Scientist: An exposed phenylalanine, right beside a histidine, stands out on a helical face of our target, an Hpt domain-containing protein from Roseobacteraceae. The binder is a nanobody, numbered sequentially along its chain.

The target is: MIDWNRVKILRTELGAENFADVVGLFLDEMETELPKLPHADTQSELVDLLHFLKGGALNLGFAEFSELCRDGETKATGHGPQDVNIRQIVASYHQSRACFVDGLDKIDTD

The starting nanobody is: QVQLQESGGGLVQAGGSLRLSCAASGRTSILFQMGWFRQAPGKEREFVAAIKDYVDKTYDADSVKGRFAISRDNAKNTVYLQMNSLKPEDTAVYYCAAKDYYDPVFTAENADYWGQGTQVTVSS

Structure prediction before any mutation:
């Protein structure tokens, strides 16, 4: 679900204040773009959205969600946008976000 | 998508200096990283220098340490490679590379974007 080693490395590299700011920016960006997935009109738009979401997901350690975005990007490029399971991708984001927020409180007490 | 545009290559005499620029355009990540690689004729592409977007921390290859310096203009998503004390063995095509994923180590294998390259020729 979440790569917590990645999260701890990123927090260490950025420092606590910058980490919090960067997390907020990534979540805001992904939550701005995620609702566009069901309404993507072209293959190019869907590929661009999935590529963007994959990048944010990899940075924050959303391992499962990033893999779904990568698989969706591949399917949209090779097979066409109709083969992409948008509902699964959106559901995975929300599950990952909840897990991430809950887990952040726990890594602060370590 | 991100596009990389290199500039500043050319012909220079040994001992001279040259400054390369690479401008990134398009949708860049909050933790966007940029660096330089080079490829001489008949050789594999090799790492030259990279800079982390977040802390401006730089990494240099041993072969150029003390002679080359990477820097960045944060306002423009542009990196520079200042090349001093140039040697004929620095002759190569220099490639700008970038990645959206923050990683302590920047390699050719983990780069997401590449420029078309700019020729640097150092004559004796």
């Amino acid at each position: 679900m979440i790569d917590w080693n990645r999260v701890k490395i990123l927090r260490t590299e950025l420092g606590a204040e910058n980490f919090a700011d960067v997390v907020g920016l990534f979540l805001d960006e992904m939550e701005t773009e995620l609702p566009k997935l069901p309404h993507a009109d072209t293959q190019s738009e869907l590929v661009d959205l999935l590529h963007f979401l994959k990048g944010g997901a990899l940075n924050l350690g959303f391992a499962e969600f990033s893999e779904l975005c990568r698989d969706g990007e591949t399917k949209a490029t090779g097979h066409g946008p109709q083969d992409v399971n948008i509902r699964q991708i959106v559901a995975s984001y929300h599950q990952s976000r909840a897990c991430f927020v809950d887990g952040l409180d726990k890594i602060d007490t370590d | 998508q991100v596009q990389l545009q290199e500039s500043g290559g050319g012909l220079v005499q040994a001992g001279g200096s040259l400054r390369l620029s690479c401008a990134a355009s398009g949708r860049t990540s909050i933790l966007f990283q940029m660096g330089w690689f080079r490829q001489a004729p008949g050789k594999e592409r090799e790492f030259v220098a990279a800079i982390k977007d977040y802390v401006d921390k730089t990494y240099d290859a041993d072969s150029v340490k003390g002679r080359f310096a990477i820097s960045r203009d944060n306002a423009k998503n542009t990196v520079y490679l200042q090349m001093n004390s140039l040697k004929p063995e620095d002759t190569a095509v220099y490639y700008c590379a970038a990645k959206d994923y923050y990683d302590p180590v920047f390699t050719a294998e983990n780069a997401d974007y590449w420029g078309q390259g700019t020729q640097v020729t150092v004559s004796s």

Colleague: Every structure and outcome here is computed, and none comes from a binding measurement. The starting nanobody is our first reference, the design an edit has to beat.

Scientist: What does Y102A do, in CDR3?

Colleague: The reference has no reliable pose, so the contacts of its Tyr102 are unknown. The design ranks worse. Its pose is also uncertain, leaving the result unexplained.

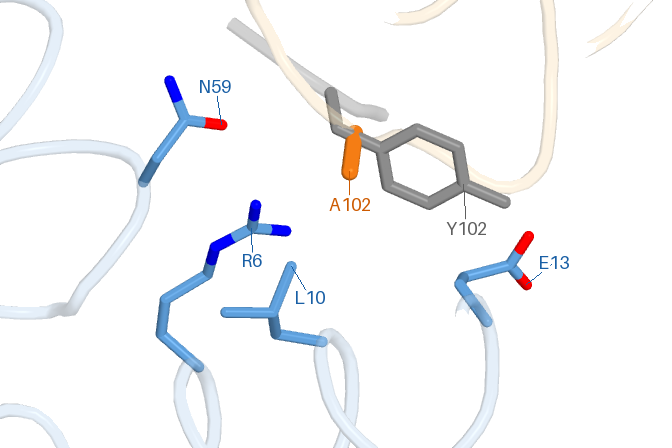
Y102A, with the old side chain in gray, the new one in orange, and target Arg6, Leu10, Glu13 and Asn59 in blue. These views use one predicted model apiece and draw its polar contacts as dashes; only those that persist from model to model count as bonds in the text.

Scientist: And L31D in CDR1, with Y102R and Y113N in CDR3?

Colleague: Again, the old residues have no known partners. Together the edits are predicted to be harmful. No dependable pose emerges, and none of them can be singled out.

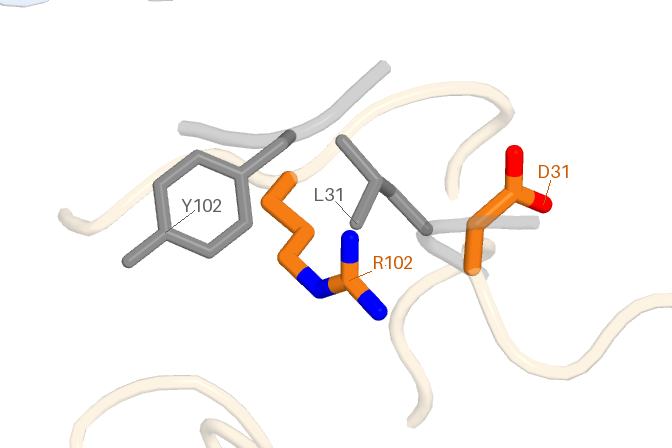
Y102R and L31D, with the old binder laid onto the new pose.

Scientist: What about R27G, in CDR1?

Colleague: It removes a long, positive side chain whose contacts are not established. The design ranks lower, with no trustworthy pose to show why.

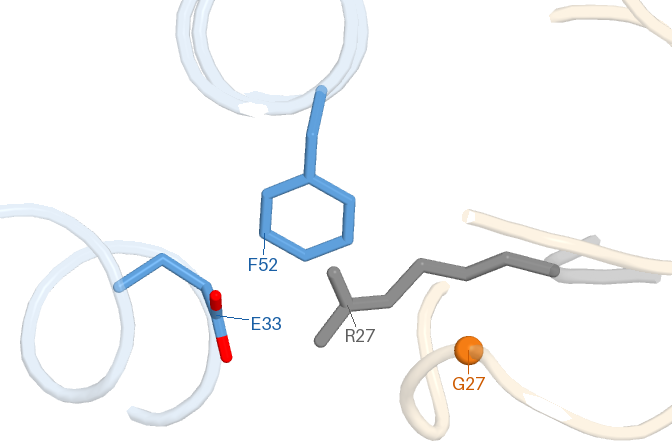
R27G, with target Glu33 and Phe52.

Scientist: How does Y101V fare, in CDR3?

Colleague: Binder Tyr101 has no assignable contacts either. Predicted affinity increases greatly, and this becomes the reference. The nanobody now has a defined pose, with its Val101 against target Leu58. A compact hydrophobic side chain probably fits there more easily than a bulky ring.

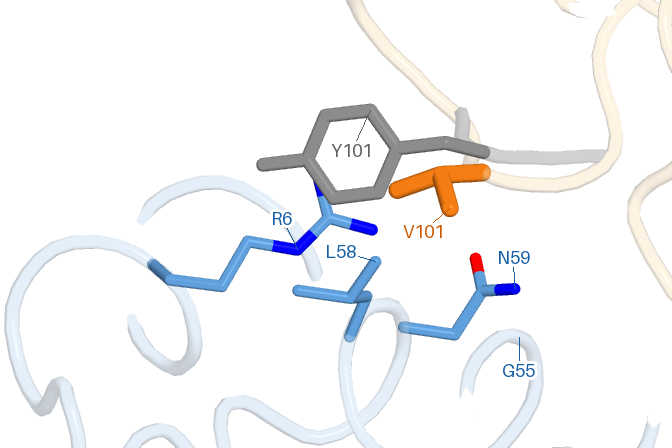
Y101V, with target Arg6, Gly55, Leu58 and Asn59.

Scientist: With Val101 kept, what does Y102L do?

Colleague: Binder Tyr102 lies against target Leu10 and Glu13 and hydrogen-bonds to that glutamate, while its backbone bonds to target Arg6 and Asn59. The design ranks far worse, and the pose becomes uncertain. Leucine's hydrophobicity apparently cannot replace the ring and hydroxyl.

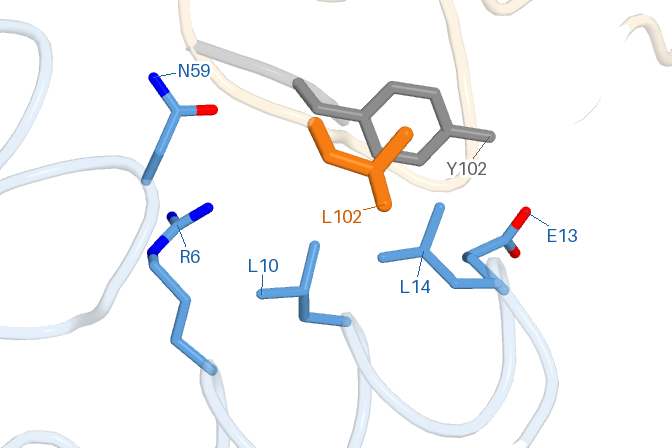
Y102L, with target Arg6, Leu10, Glu13, Leu14 and Asn59.

Scientist: And K52V, in CDR2?

Colleague: Binder Lys52 forms a salt bridge with target Glu13. The edit is expected to enhance affinity, so it joins the reference. Val52 has no lasting target contact, but binder Tyr54 gains a hydrogen bond to target Asp21 and contact with Leu25, and binder Val55 meets target Leu14. The benefit may come from how the rest of the loop settles.

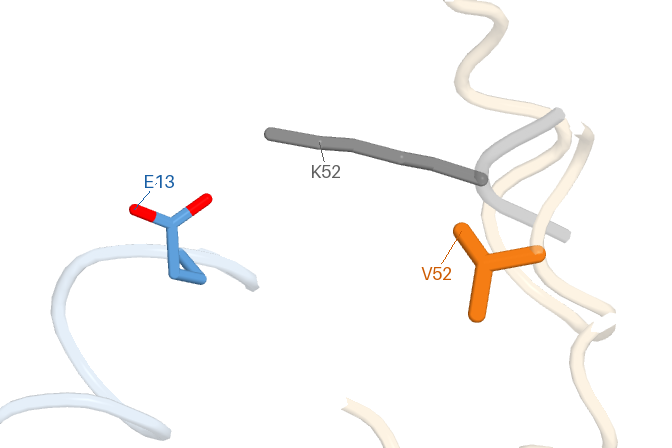
K52V, with target Glu13.

Scientist: What happens with I30T, in CDR1?

Colleague: Binder Ile30 rests on target Leu25, Phe26 and Glu29. Predicted affinity decreases. Threonine touches target Val22, Leu25 and Phe26 and hydrogen-bonds to Glu29, but this largely oily patch probably prefers isoleucine. Elsewhere, binder Val55 leaves target Leu14, and binder Arg27 approaches the like charge of target Lys36, which may add to the cost.

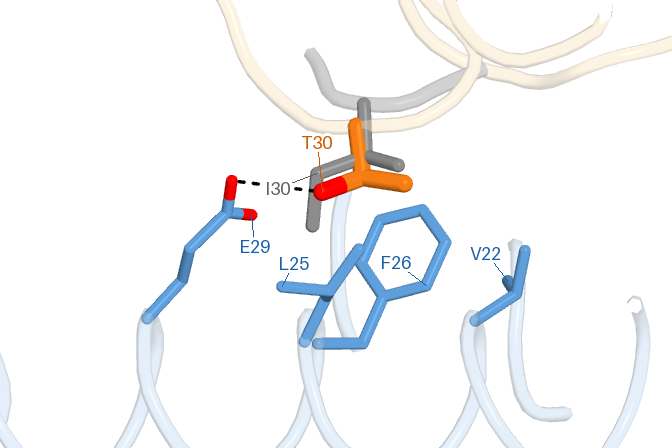
I30T, with target Val22, Leu25, Phe26 and Glu29.

Scientist: What about Y54F, in CDR2?

Colleague: Binder Tyr54 lies along target Asn18, Asp21, Val22 and Leu25, hydrogen-bonding to Asp21. The edit is predicted to be very harmful, and no reliable pose remains. Only the hydroxyl is removed, which suggests that a polar tip matters at this partly polar spot.

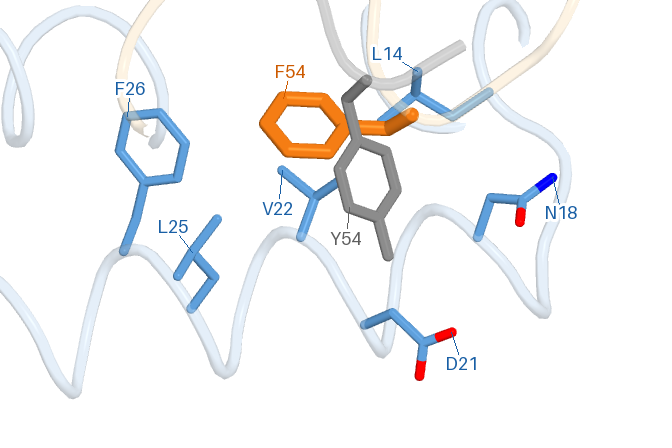
Y54F, with target Leu14, Asn18, Asp21, Val22, Leu25 and Phe26.

Scientist: And S29K, in CDR1?

Colleague: Binder Ser29 only grazes target Asn59. The design ranks far lower and cannot be placed with confidence. That faint contact does not explain so large a loss.

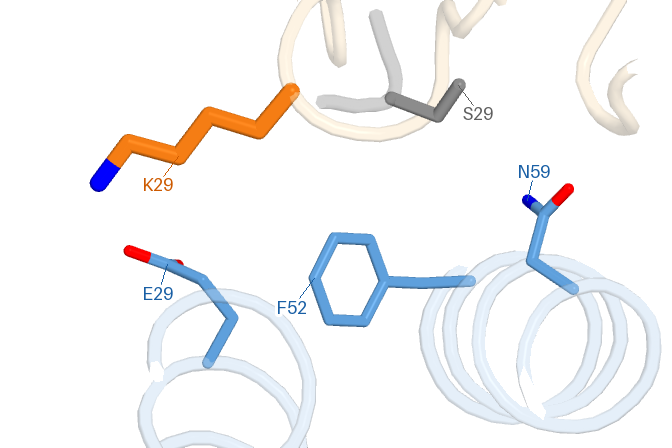
S29K, with target Glu29, Phe52 and Asn59.

Scientist: How does Y102L fare now that the reference carries Val52?

Colleague: Binder Tyr102 still touches and hydrogen-bonds to target Glu13, with backbone bonds to Arg6 and Asn59. Predicted affinity decreases sharply. The pose again becomes unreliable, so the need for tyrosine seems to survive the change in CDR2.

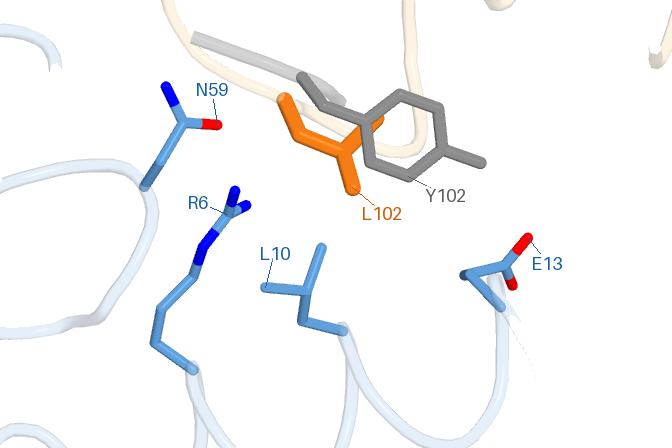
Y102L laid onto the earlier design's pose, with target Arg6, Leu10, Glu13 and Asn59.

Scientist: And Y102V?

Colleague: It replaces the same tyrosine beside target Glu13, and the design ranks far worse. Valine keeps both backbone bonds and still touches Glu13, but cannot hydrogen-bond to it. Binder Tyr54 also loses its bond to target Asp21. Backbone contacts at this position are apparently not enough.

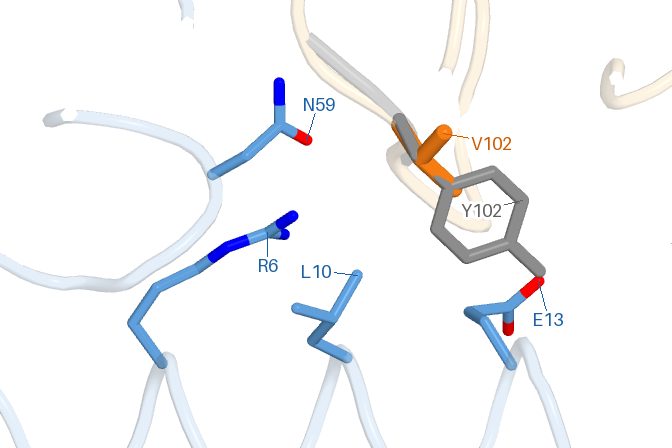
Y102V, with target Arg6, Leu10, Glu13 and Asn59.

Scientist: What do D100L, V101T and P104E do together in CDR3?

Colleague: Binder Asp100 hydrogen-bonds to target His51 and, through its backbone, to Asn59. Binder Val101 touches target Leu58 and Asn59, and binder Pro104 touches target Glu13. The combination is expected to reduce affinity greatly. In a shifted pose, Leu100 meets target Gly55 and keeps the backbone bond, Thr101 stays on Leu58, and Glu104 has no steady partner. Binder Ile30 and Leu31 lose some hydrophobic contacts. Replacing a rigid proline with an acid near Glu13 could be costly, but no edit is isolated.

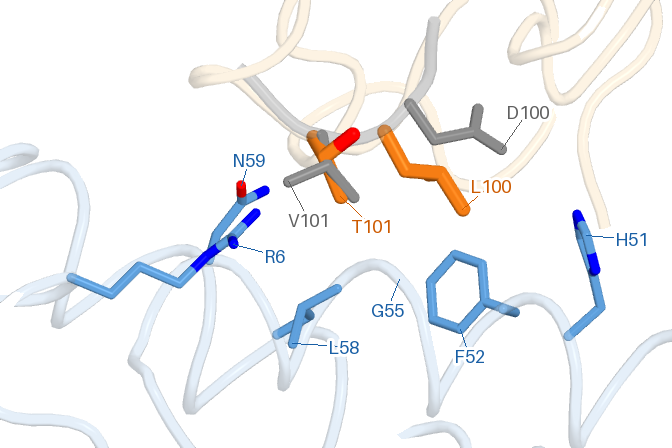
V101T and D100L, with target Arg6, His51, Phe52, Gly55, Leu58 and Asn59.

Scientist: And Y54H and Y59L in CDR2, with D100E?

Colleague: Binder Tyr54 covers the patch around target Asp21, binder Tyr59 just brushes target Glu13, and binder Asp100 bonds to target His51 and Asn59. This design ranks lower. The pose moves, leaving His54 with only target Leu25 and Leu59 with no steady contact, while Glu100 keeps both bonds. Binder Arg27 trades target Glu33 and Phe52 for Asp48. Histidine's smaller footprint may contribute, though the effects cannot be separated.

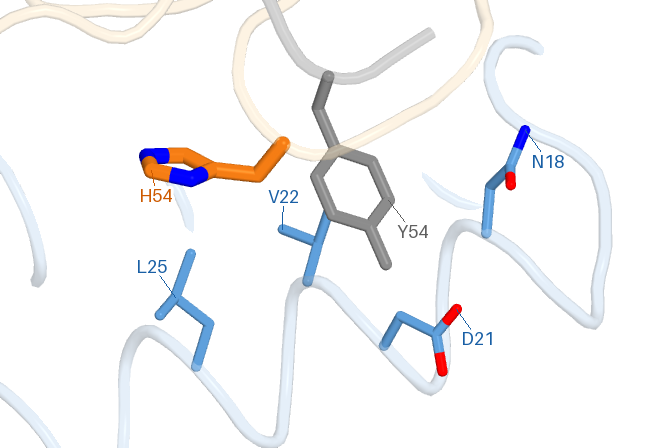
Y54H, with target Asn18, Asp21, Val22 and Leu25.

Scientist: What about Y54W alone?

Colleague: It puts a larger ring where binder Tyr54 meets target Asn18, Asp21, Val22 and Leu25. The edit is predicted to be very harmful, and the pose becomes uncertain. Taken with phenylalanine, this suggests that tyrosine's shape and hydroxyl matter beyond aromaticity.

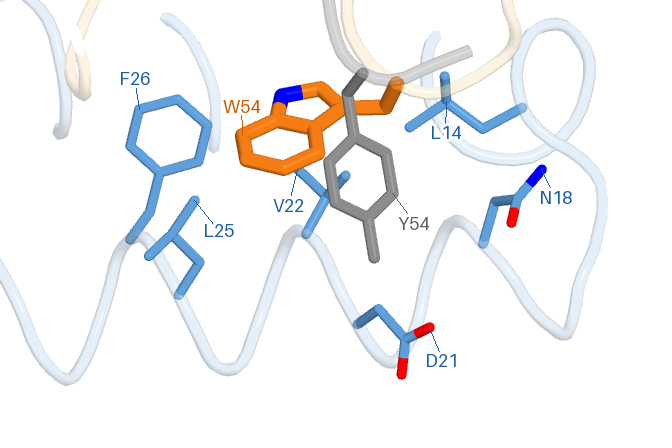
Y54W, with target Leu14, Asn18, Asp21, Val22, Leu25 and Phe26.

Scientist: How do S29K, V52R and D100L fare together?

Colleague: Binder Ser29 skims target Asn59, binder Val52 has no steady partner, and binder Asp100 bonds to target His51 and Asn59. Predicted affinity increases, and all three edits enter the reference. The pose shifts: Lys29 lies against target Glu29, Arg52 forms a salt bridge with target Glu13, and Leu100 covers target Phe52 and Gly55 while keeping its backbone bond. Binder Gln1 and Arg27 engage target Asp48, although binder Leu31 loses hydrophobic contacts.

Positive side chains near acids and leucine against a phenyl ring are plausible gains. Yet S29K alone and D100L in another combination rank far worse, and removing the earlier Glu13 salt bridge ranks better. The benefit therefore seems to depend on the combination.

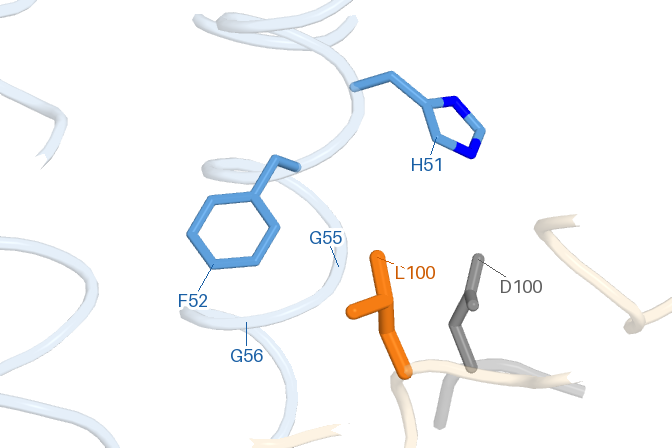
D100L, with target His51, Phe52, Gly55 and Gly56.

Scientist: What does Y102L do in this pose?

Colleague: Binder Tyr102 now lies against target Leu10, Glu13 and Leu14, with its usual backbone bonds. The design ranks far lower. Leucine keeps those bonds and touches both target leucines, but loses Glu13. Tyrosine has no hydrogen bond to Glu13 in this reference, so the ring's size and shape probably matter in their own right.

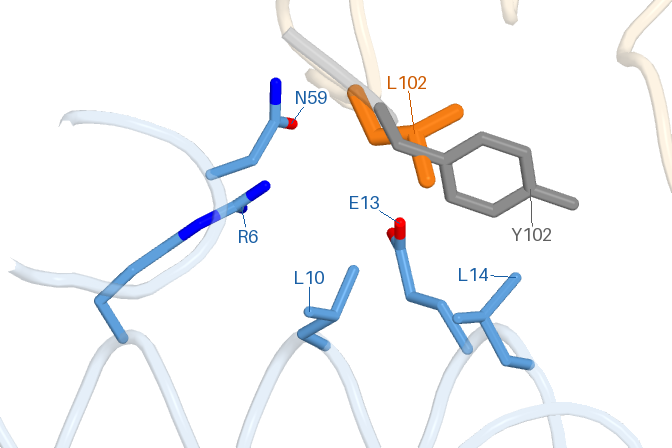
Y102L, with target Arg6, Leu10, Glu13, Leu14 and Asn59.

Scientist: Which design ranks highest overall?

Colleague: The one carrying S29K, K52R (by way of valine), D100L and Y101V. It ranks far better than the start and has a confidently predicted interface.

Its sequence is: QVQLQESGGGLVQAGGSLRLSCAASGRTKILFQMGWFRQAPGKEREFVAAIRDYVDKTYDADSVKGRFAISRDNAKNTVYLQMNSLKPEDTAVYYCAAKLVYDPVFTAENADYWGQGTQVTVSS

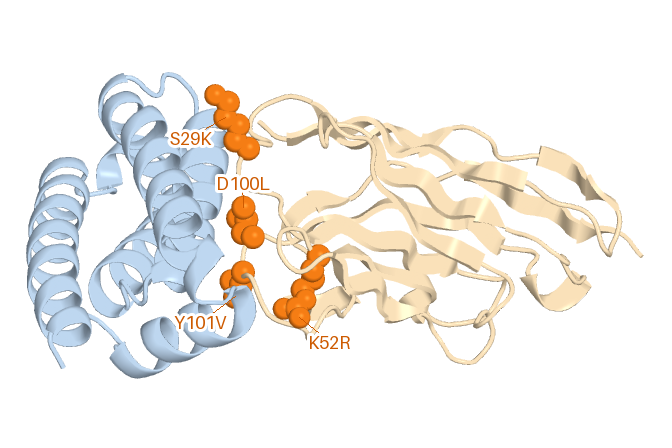
The final complex, with the target in pale blue, the binder in pale orange, and side chains that differ from the start as orange spheres.

Scientist: So what does this target want from a binder?

Colleague: In CDR3, the predictions favor a compact Val101 against target Leu58 and a Tyr102 ring across target Leu10, Glu13 and Leu14, with backbone bonds to Arg6 and Asn59. They favor binder Tyr54 beside target Asn18 and Val22, and hydrophobic Ile30 on target Leu25 and Phe26, a patch that binder Phe32 shares.

As a set, they also favor binder Leu100 over target Phe52 with binder Lys29 and Arg52 facing target acids. Binder Arg27 adds salt bridges to target Glu33 and Asp48. The predictions argue against replacing binder Tyr54 or Tyr102, putting a polar threonine at binder position 30, or introducing Lys29 alone. An extra hydrogen bond or salt bridge does not by itself raise predicted affinity, so judge each edit by the whole interface.